A glycine sits in a loop at the edge of this site on the ThiamineS protein from Desulfurococcus. Having no side chain, it leaves its backbone open to a partner, here a nanobody. All structures and binding effects below are computed, not measured.

Target sequence: MIKVKVVFIGIIAEAIGTHIEEYSIQENTRLNELLDVIAEKHPFLQEILRNIPLINTYVNGRHVDLNHVLEDNDEVIIAPPFFEGG

Starting nanobody: QVQLQESGGGLVQAGGSLRLSCAKSGRGYIILLWGWFRQAPGKEREFVAAIFWGDDSTNYADSVKGRFTILRDKGMNTAYLQMNSLEPEDTAVYYCAASARSDLTGSGPHFWGQGTQVTVSS

Folding the sequences together gives this model.
């Protein structure tokens, strides 16, 4: 088992009701599999993903795709689309 | 690589105000947290203020609460420290810090500026 933190940004955090959560997951879990785990805890996440056609995901501050393999003590950032912020 | 550069320091009379800026350059990381620290001569570096991108929550050292305000731009490319009612005890080199993680105490990446001098004369 590894531990990861998940940071929710903006409308995603508002819909879930919190900005940070910790998850214990199996080694070699991919980011898309973590999203499934989060959605089991927070069913509104599935509805958010249907209504926001692209979310941005980051691990330790770097943009990653959904096939990214997570490691112990990773921080995962889940954010809505962001075209002008940086 | 992410690099941070402070500006806005200088000499000011007691009771005066200064605004420090910290500009991020470089690519590859999104910043979750900005912080300001300071180090007076002969003293250890101490925490001043921090702001978290998610909910814009802020934290301040007790010594500056009510006088200093940390601010950031919308894109997390610039942080500011508004310093009001300055006192001689605020004299220090001020460092900005940024983190791609939810805090500045754990493993990185964390980024530091080179510092800007603030001198408050009585």
């Amino acid at each position: 088992m590894i531990k990861v933190k998940v940071v929710f940004i903006g409308i995603i955090a508002e819909a879930i009701g919190t900005h940070i959560e910790e998850y214990s997951i199996q080694e070699n879990t991919r980011l898309n599999e973590l999203l499934d785990v989060i959605a089991e805890k927070h069913p509104f996440l599935q509805e958010i993903l249907r209504n926001i056609p692209l979310i941005n995901t980051y691990v330790n501050g770097r943009h990653v795709d959904l096939n990214h393999v997570l490691e112990d003590n990773d921080e995962v950032i889940i954010a809505p689309p962001f075209f002008e912020g940086g | 690589q992410v690099q941070l550069q402070e500006s806005g320091g200088g000499l000011v009379q007691a009771g005066g105000s200064l605004r420090l800026s910290c500009a991020k350059s470089g690519r590859g990381y999104i910043i979750l947290l900005w912080g300001w620290f300071r180090q007076a001569p002969g003293k250890e570096r101490e925490f001043v203020a921090a702001i978290f991108w998610g909910d814009d929550s802020t934290n301040y050292a007790d010594s500056v609460k009510g006088r200093f305000t940390i601010l950031r731009d919308k894109g997390m490319n610039t942080a500011y420290l508004q310093m009001n009612s300055l006192e001689p005890e605020d004299t220090a080199v001020y460092y900005c810090a940024a983190s791609a993680r939810s805090d500045l105490t754990g493993s990185g990446p964390h980024f530091w500026g080179q510092g800007t001098q603030v001198t408050v004369s009585s």

That glycine is target G61, between N60 and R62; neighbouring strands present V7, I9, I20, Y58, E75 and I77. Numbering runs sequentially along each chain, not by an antibody scheme. Each variant is compared with the template, the best design so far.

## Variant 1: positions 30 and 100

If the binder undergoes I30N+A100R, its complex with the target is predicted to form less readily. In CDR1, I30 packs against target Y58 and G61 and shares a backbone hydrogen bond with G61; A100 in CDR3 only grazes the target. The variant cannot be placed reliably. Either a polar group at 30 or bulk at 100 could be responsible.

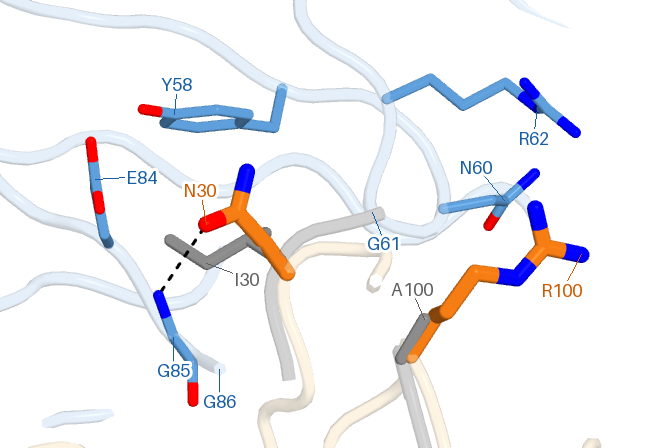
I30N+A100R near target Y58, N60, G61 and R62, with old side chains gray, new ones orange and target residues blue. Only one of the repeated predictions is pictured each time, with dashes for its possible hydrogen bonds; some don't hold up in repeat predictions, and the text doesn't count them.

## Variant 2: positions 53, 101 and 102

The W53V+R101K+S102Q variant looks, in prediction, like a much worse binder than the template. W53 in CDR2 covers target I9. In CDR3, R101 forms a salt bridge with target E75 and hydrogen-bonds to N60 and N73, while S102 hydrogen-bonds to E75. Keeping a positive charge at 101 does not secure a dependable pose amid these changes.

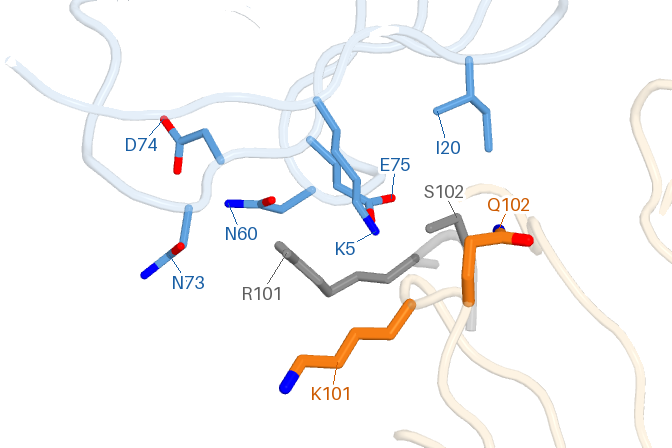
R101K+S102Q laid onto the template's pose near target N60, N73 and E75.

## Variant 3: positions 29 and 100

Y29T+A100T appears to impair predicted binding. Y29 in CDR1 lies against target G61 and R62, and threonine may be too short to replace it. It may equally crowd position 100; the variant's placement is too uncertain to tell.

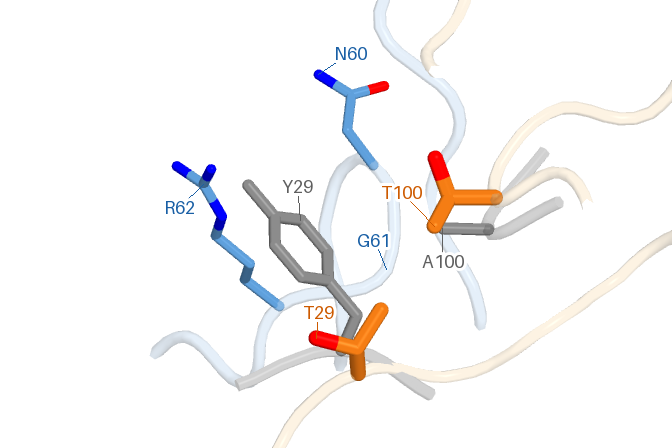
Y29T+A100T beside target N60, G61 and R62.

## Variant 4: positions 30, 54 and 101

With I30V+G54P+R101F, the complex is expected to form more readily, and this becomes the template. The pose shifts. V30 keeps isoleucine's contacts and also reaches target I77, F83 and G85, while binder W53 gains target F83. In CDR2, where glycine hardly met the target, P54 packs on V7 and I9 and makes a backbone hydrogen bond to H19. F101 trades arginine's salt bridge and hydrogen bonds for packing on target N60 and E75. A closer nonpolar fit is plausible, though no single change can take the credit.

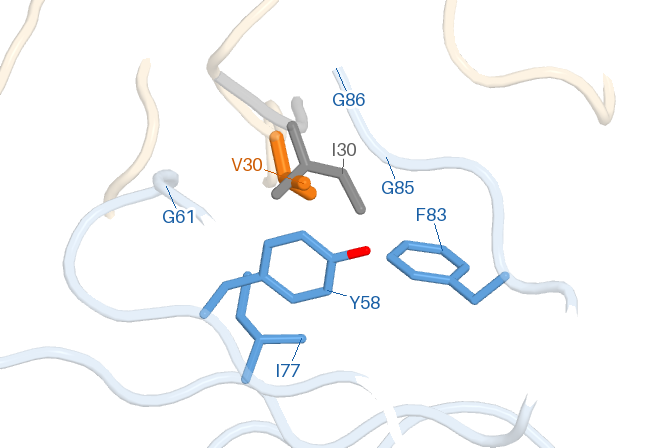
I30V among target Y58, G61, I77, F83 and G85.

## Variant 5: positions 29, 30 and 103

The Y29W+V30I+D103G variant is modelled as a far worse binder than the template, with no trustworthy pose. It replaces Y29, now hydrogen-bonded to target R62, enlarges the well-surrounded V30, and removes the salt bridge from D103 in CDR3 to target K5. Any of these could be costly.

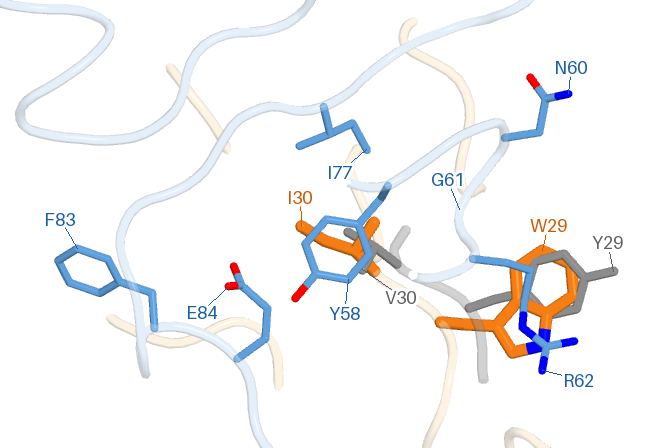
Y29W+V30I near target Y58, G61, R62 and F83.

## Variant 6: positions 26 and 101

G26L+F101D appears to impair predicted binding severely, leaving the arrangement unresolved. G26 in CDR1 has no lasting contact, whereas F101 rests on target N60 and E75. Aspartate would remove that ring and set a negative charge beside a glutamate, making it the likelier cause.

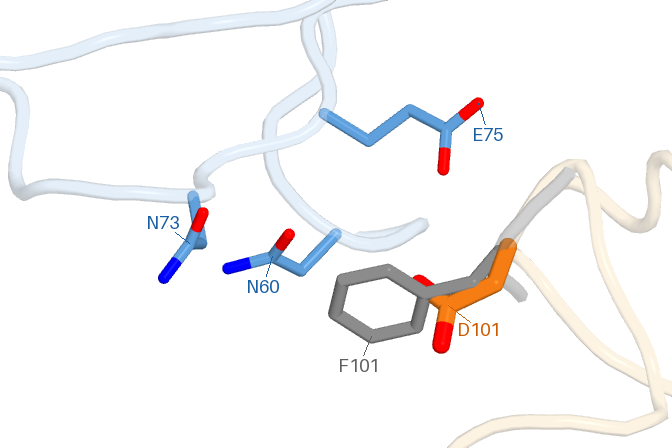
F101D near target N60, N73 and E75.

## Variant 7: positions 28 and 29

If the binder undergoes G28Q+Y29S, the complex is predicted to form far less readily. G28 in CDR1 shares a backbone hydrogen bond with target G86, and Y29 covers target G61 and R62. No clear pose emerges, perhaps because glutamine restricts the loop or serine offers too little surface.

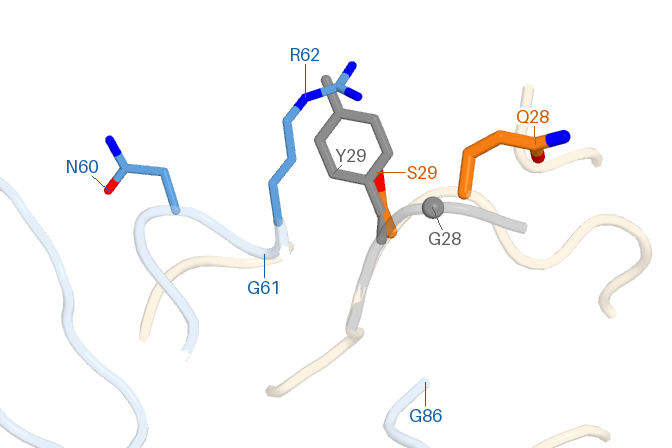
G28Q+Y29S near target G61, R62 and G86.

## Variant 8: positions 29 and 32

The Y29W+L32Y variant looks like a much poorer binder in the calculation, which cannot position it with confidence. L32 in CDR1 packs on target V7 and I77, a greasy patch that may not accommodate tyrosine's ring and hydroxyl. Tryptophan at 29 remains another suspect.

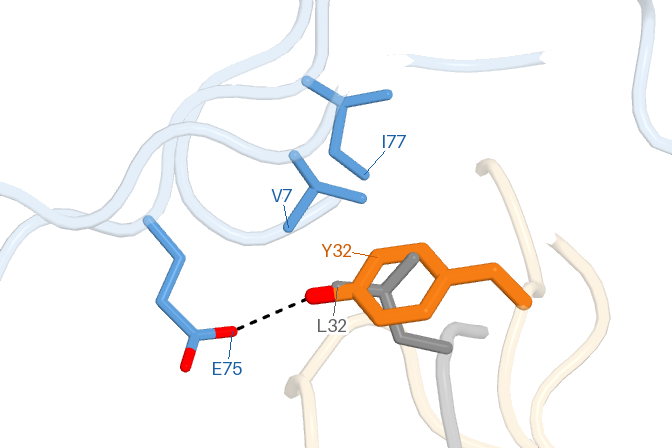
L32Y near target V7, E75 and I77.

## Variant 9: positions 26 and 28

G26E+G28Y appears to weaken computed binding. E26, like glycine, makes no steady contact, while Y28 loses the backbone hydrogen bond to target G86 and merely brushes G61. Elsewhere, binder Y29 and A100 gain contacts with target N60, and P54 packs on target H19. These gains do not compensate, possibly because this stretch of CDR1 benefits from glycine's flexibility.

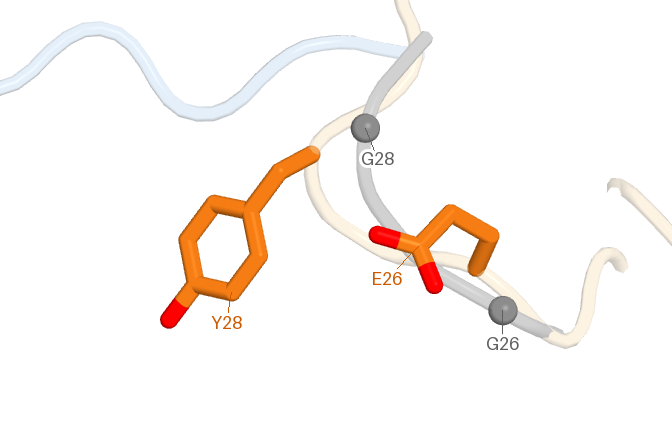
G26E+G28Y with the old binder laid onto the new pose and no target residue near enough to draw.

## Variant 10: positions 30 and 52

After V30I+F52I, the complex is expected to form much less readily, and its geometry is uncertain. F52 in CDR2 packs on target V7, which isoleucine may not reach. Isoleucine at 30 serves in the starting design but may crowd the shifted pose; the two effects cannot be separated.

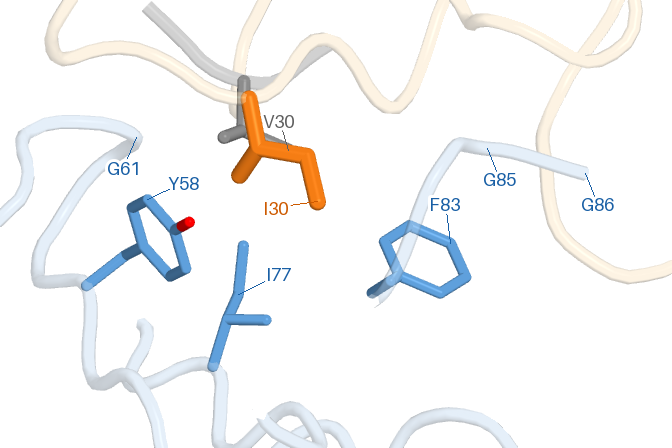
V30I among target Y58, G61, I77 and F83.

## Variant 11: positions 33 and 109

The L33S+P109A variant is predicted to be a far better binder and becomes the template. Neither position 33 in CDR1 nor 109 in CDR3 touches the target steadily, before or after. Binder Y29 gains a hydrogen bond to the backbone of target N60, A100 packs on N60, and F52 reaches target I20, while the salt bridge from D103 to target K5 disappears. The N60 contacts also arise in variant 9, so they hardly explain the gain. An indirect effect on loop shape is possible.

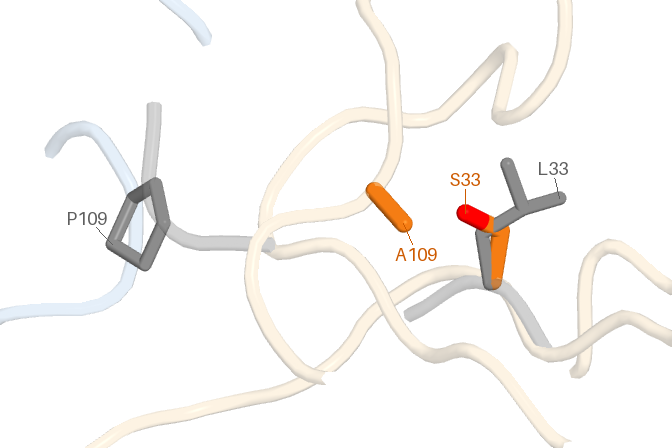
L33S+P109A with the old binder laid onto the new pose and no target residue close enough to show.

## Variant 12: positions 31, 54 and 55

I31Y+P54Y+D55Q appears to impair modelled binding greatly. I31 in CDR1 makes no persistent contact, D55 in CDR2 leans on target H19, and P54 fits against target V7, I9 and H19. The variant finds no convincing placement, perhaps because tyrosine at 54 adds bulk and gives up proline's rigidity.

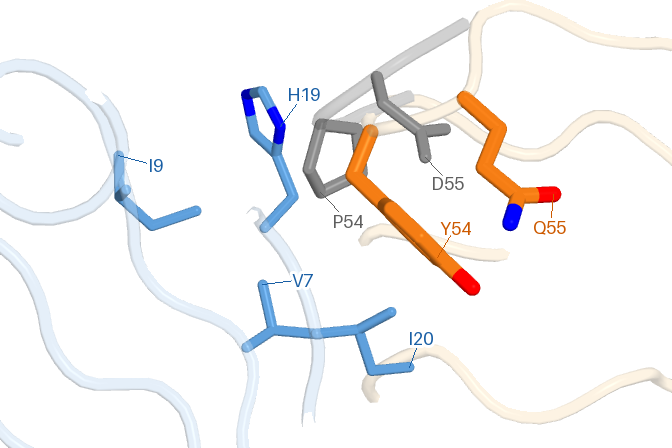
P54Y+D55Q near target V7, I9, H19 and I20.

## Variant 13: positions 30, 54 and 101

If the binder undergoes V30Q+P54F+F101D, the complex is predicted to form far less readily, with no reliable pose. Glutamine brings a polar group toward target Y58, I77 and F83, phenylalanine replaces the compact proline over V7 and I9, and aspartate again faces E75. Each is a plausible mismatch.

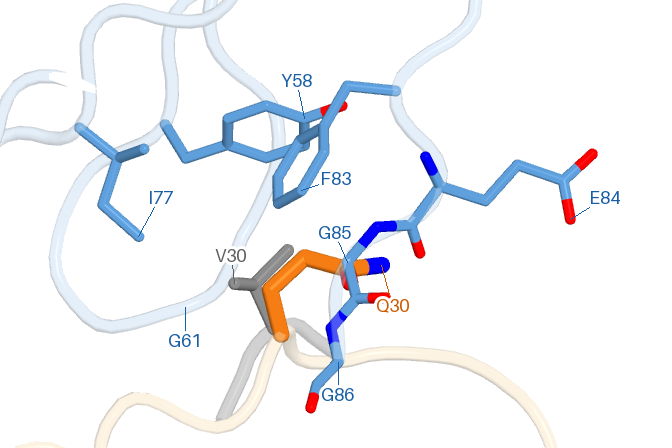
V30Q laid onto the template's pose among target Y58, G61, I77 and F83.

## Variant 14: positions 101 and 102

The F101L+S102G variant looks far worse than the template in prediction, and its contacts cannot be assigned. Leucine keeps position 101 nonpolar but lacks the flat face that lies on target N60 and E75. Glycine removes the hydroxyl with which S102 can hold E75, and may loosen CDR3.

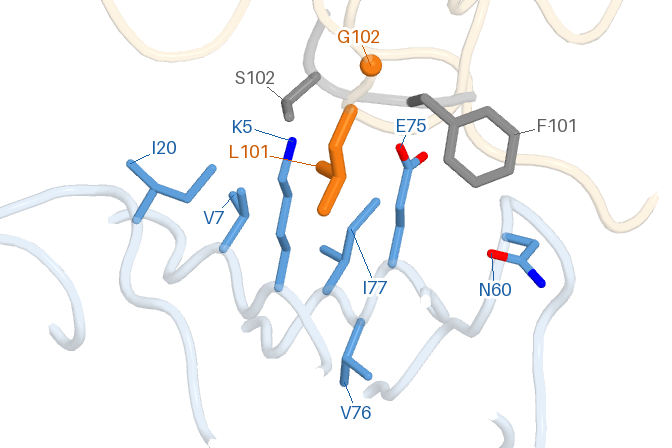
F101L+S102G near target N60, E75 and I77.

## Variant 15: positions 29 and 102

Y29S+S102G appears to reduce expected binding sharply, again without a settled pose. The changes strip away the ring on target G61 and R62 and the hydroxyl beside target E75. Each has already featured in a poorer variant, but neither is tested alone.

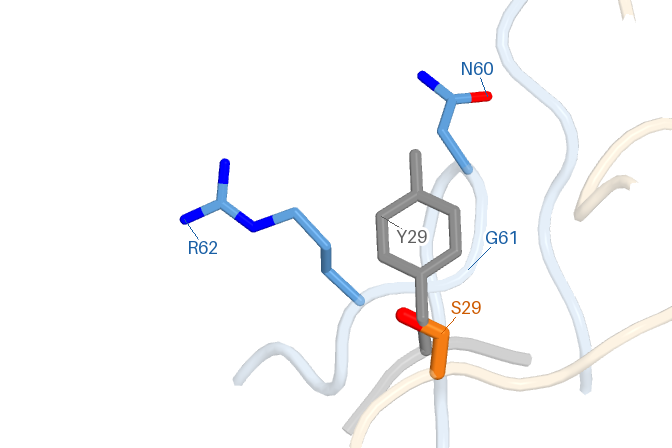
Y29S beside target N60, G61 and R62.

## Variant 16: positions 29 and 55

With Y29R+D55A, the complex is predicted to form more readily, and the variant becomes the template. Like tyrosine, R29 packs on target G61 and R62 and hydrogen-bonds to the N60 backbone, despite the like charge of R62 nearby. A55 keeps the packing on target H19. Arginine may mimic tyrosine's reach, and alanine may avoid burying a charge, but these similar contacts do not reveal which change helps.

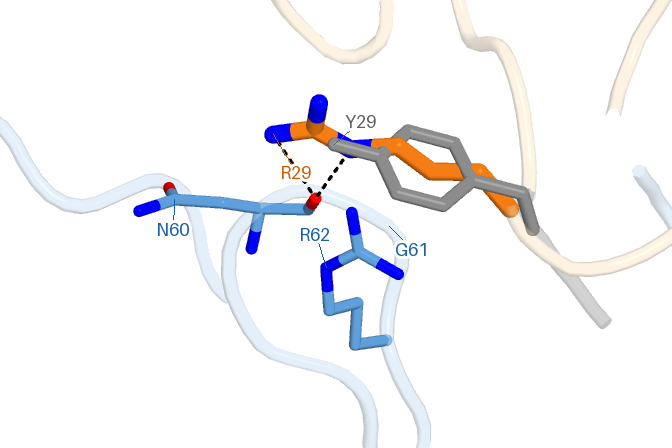
Y29R beside target N60, G61 and R62.

## What the target asks of a binder

The best design is variant 16, carrying Y29R+I30V+L33S+G54P+D55A+R101F+P109A. It is predicted to bind far better than the starting nanobody, with a confidently modelled interface.

Final sequence: QVQLQESGGGLVQAGGSLRLSCAKSGRGRVILSWGWFRQAPGKEREFVAAIFWPADSTNYADSVKGRFTILRDKGMNTAYLQMNSLEPEDTAVYYCAASAFSDLTGSGAHFWGQGTQVTVSS

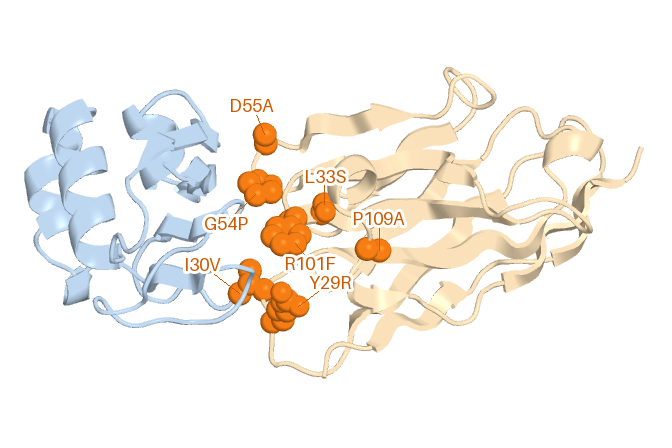
The whole final complex, with the target pale blue, the binder pale orange and side chains that differ from the start as orange spheres.

The predictions favor nonpolar packing anchored by hydrogen bonds, many involving backbone. In CDR1, this means a long side chain able to hydrogen-bond at 29, arginine or tyrosine, over target G61 and R62; valine at 30, bonded to the G61 backbone amid Y58, I77 and F83; and leucine at 32 on V7 and I77. In CDR2, aromatic F52 and W53 and compact P54 cover target V7, I9, I20 and F83, with alanine at 55 against H19. In CDR3, target E75 suits a phenylalanine ring at 101 and serine's hydrogen bonds at 102, with no salt bridge required. Framework K24 adds a hydrogen bond to the target's G86 backbone, and S33 with A109 is favored despite making no steady contact.

The predictions argue against short side chains or tryptophan at 29, polar residues or a return to isoleucine at 30, aromatic bulk at 32 or 54, negative charge at 101, and replacing G28 or S102. Because every change is tested alongside others, these preferences remain inferences.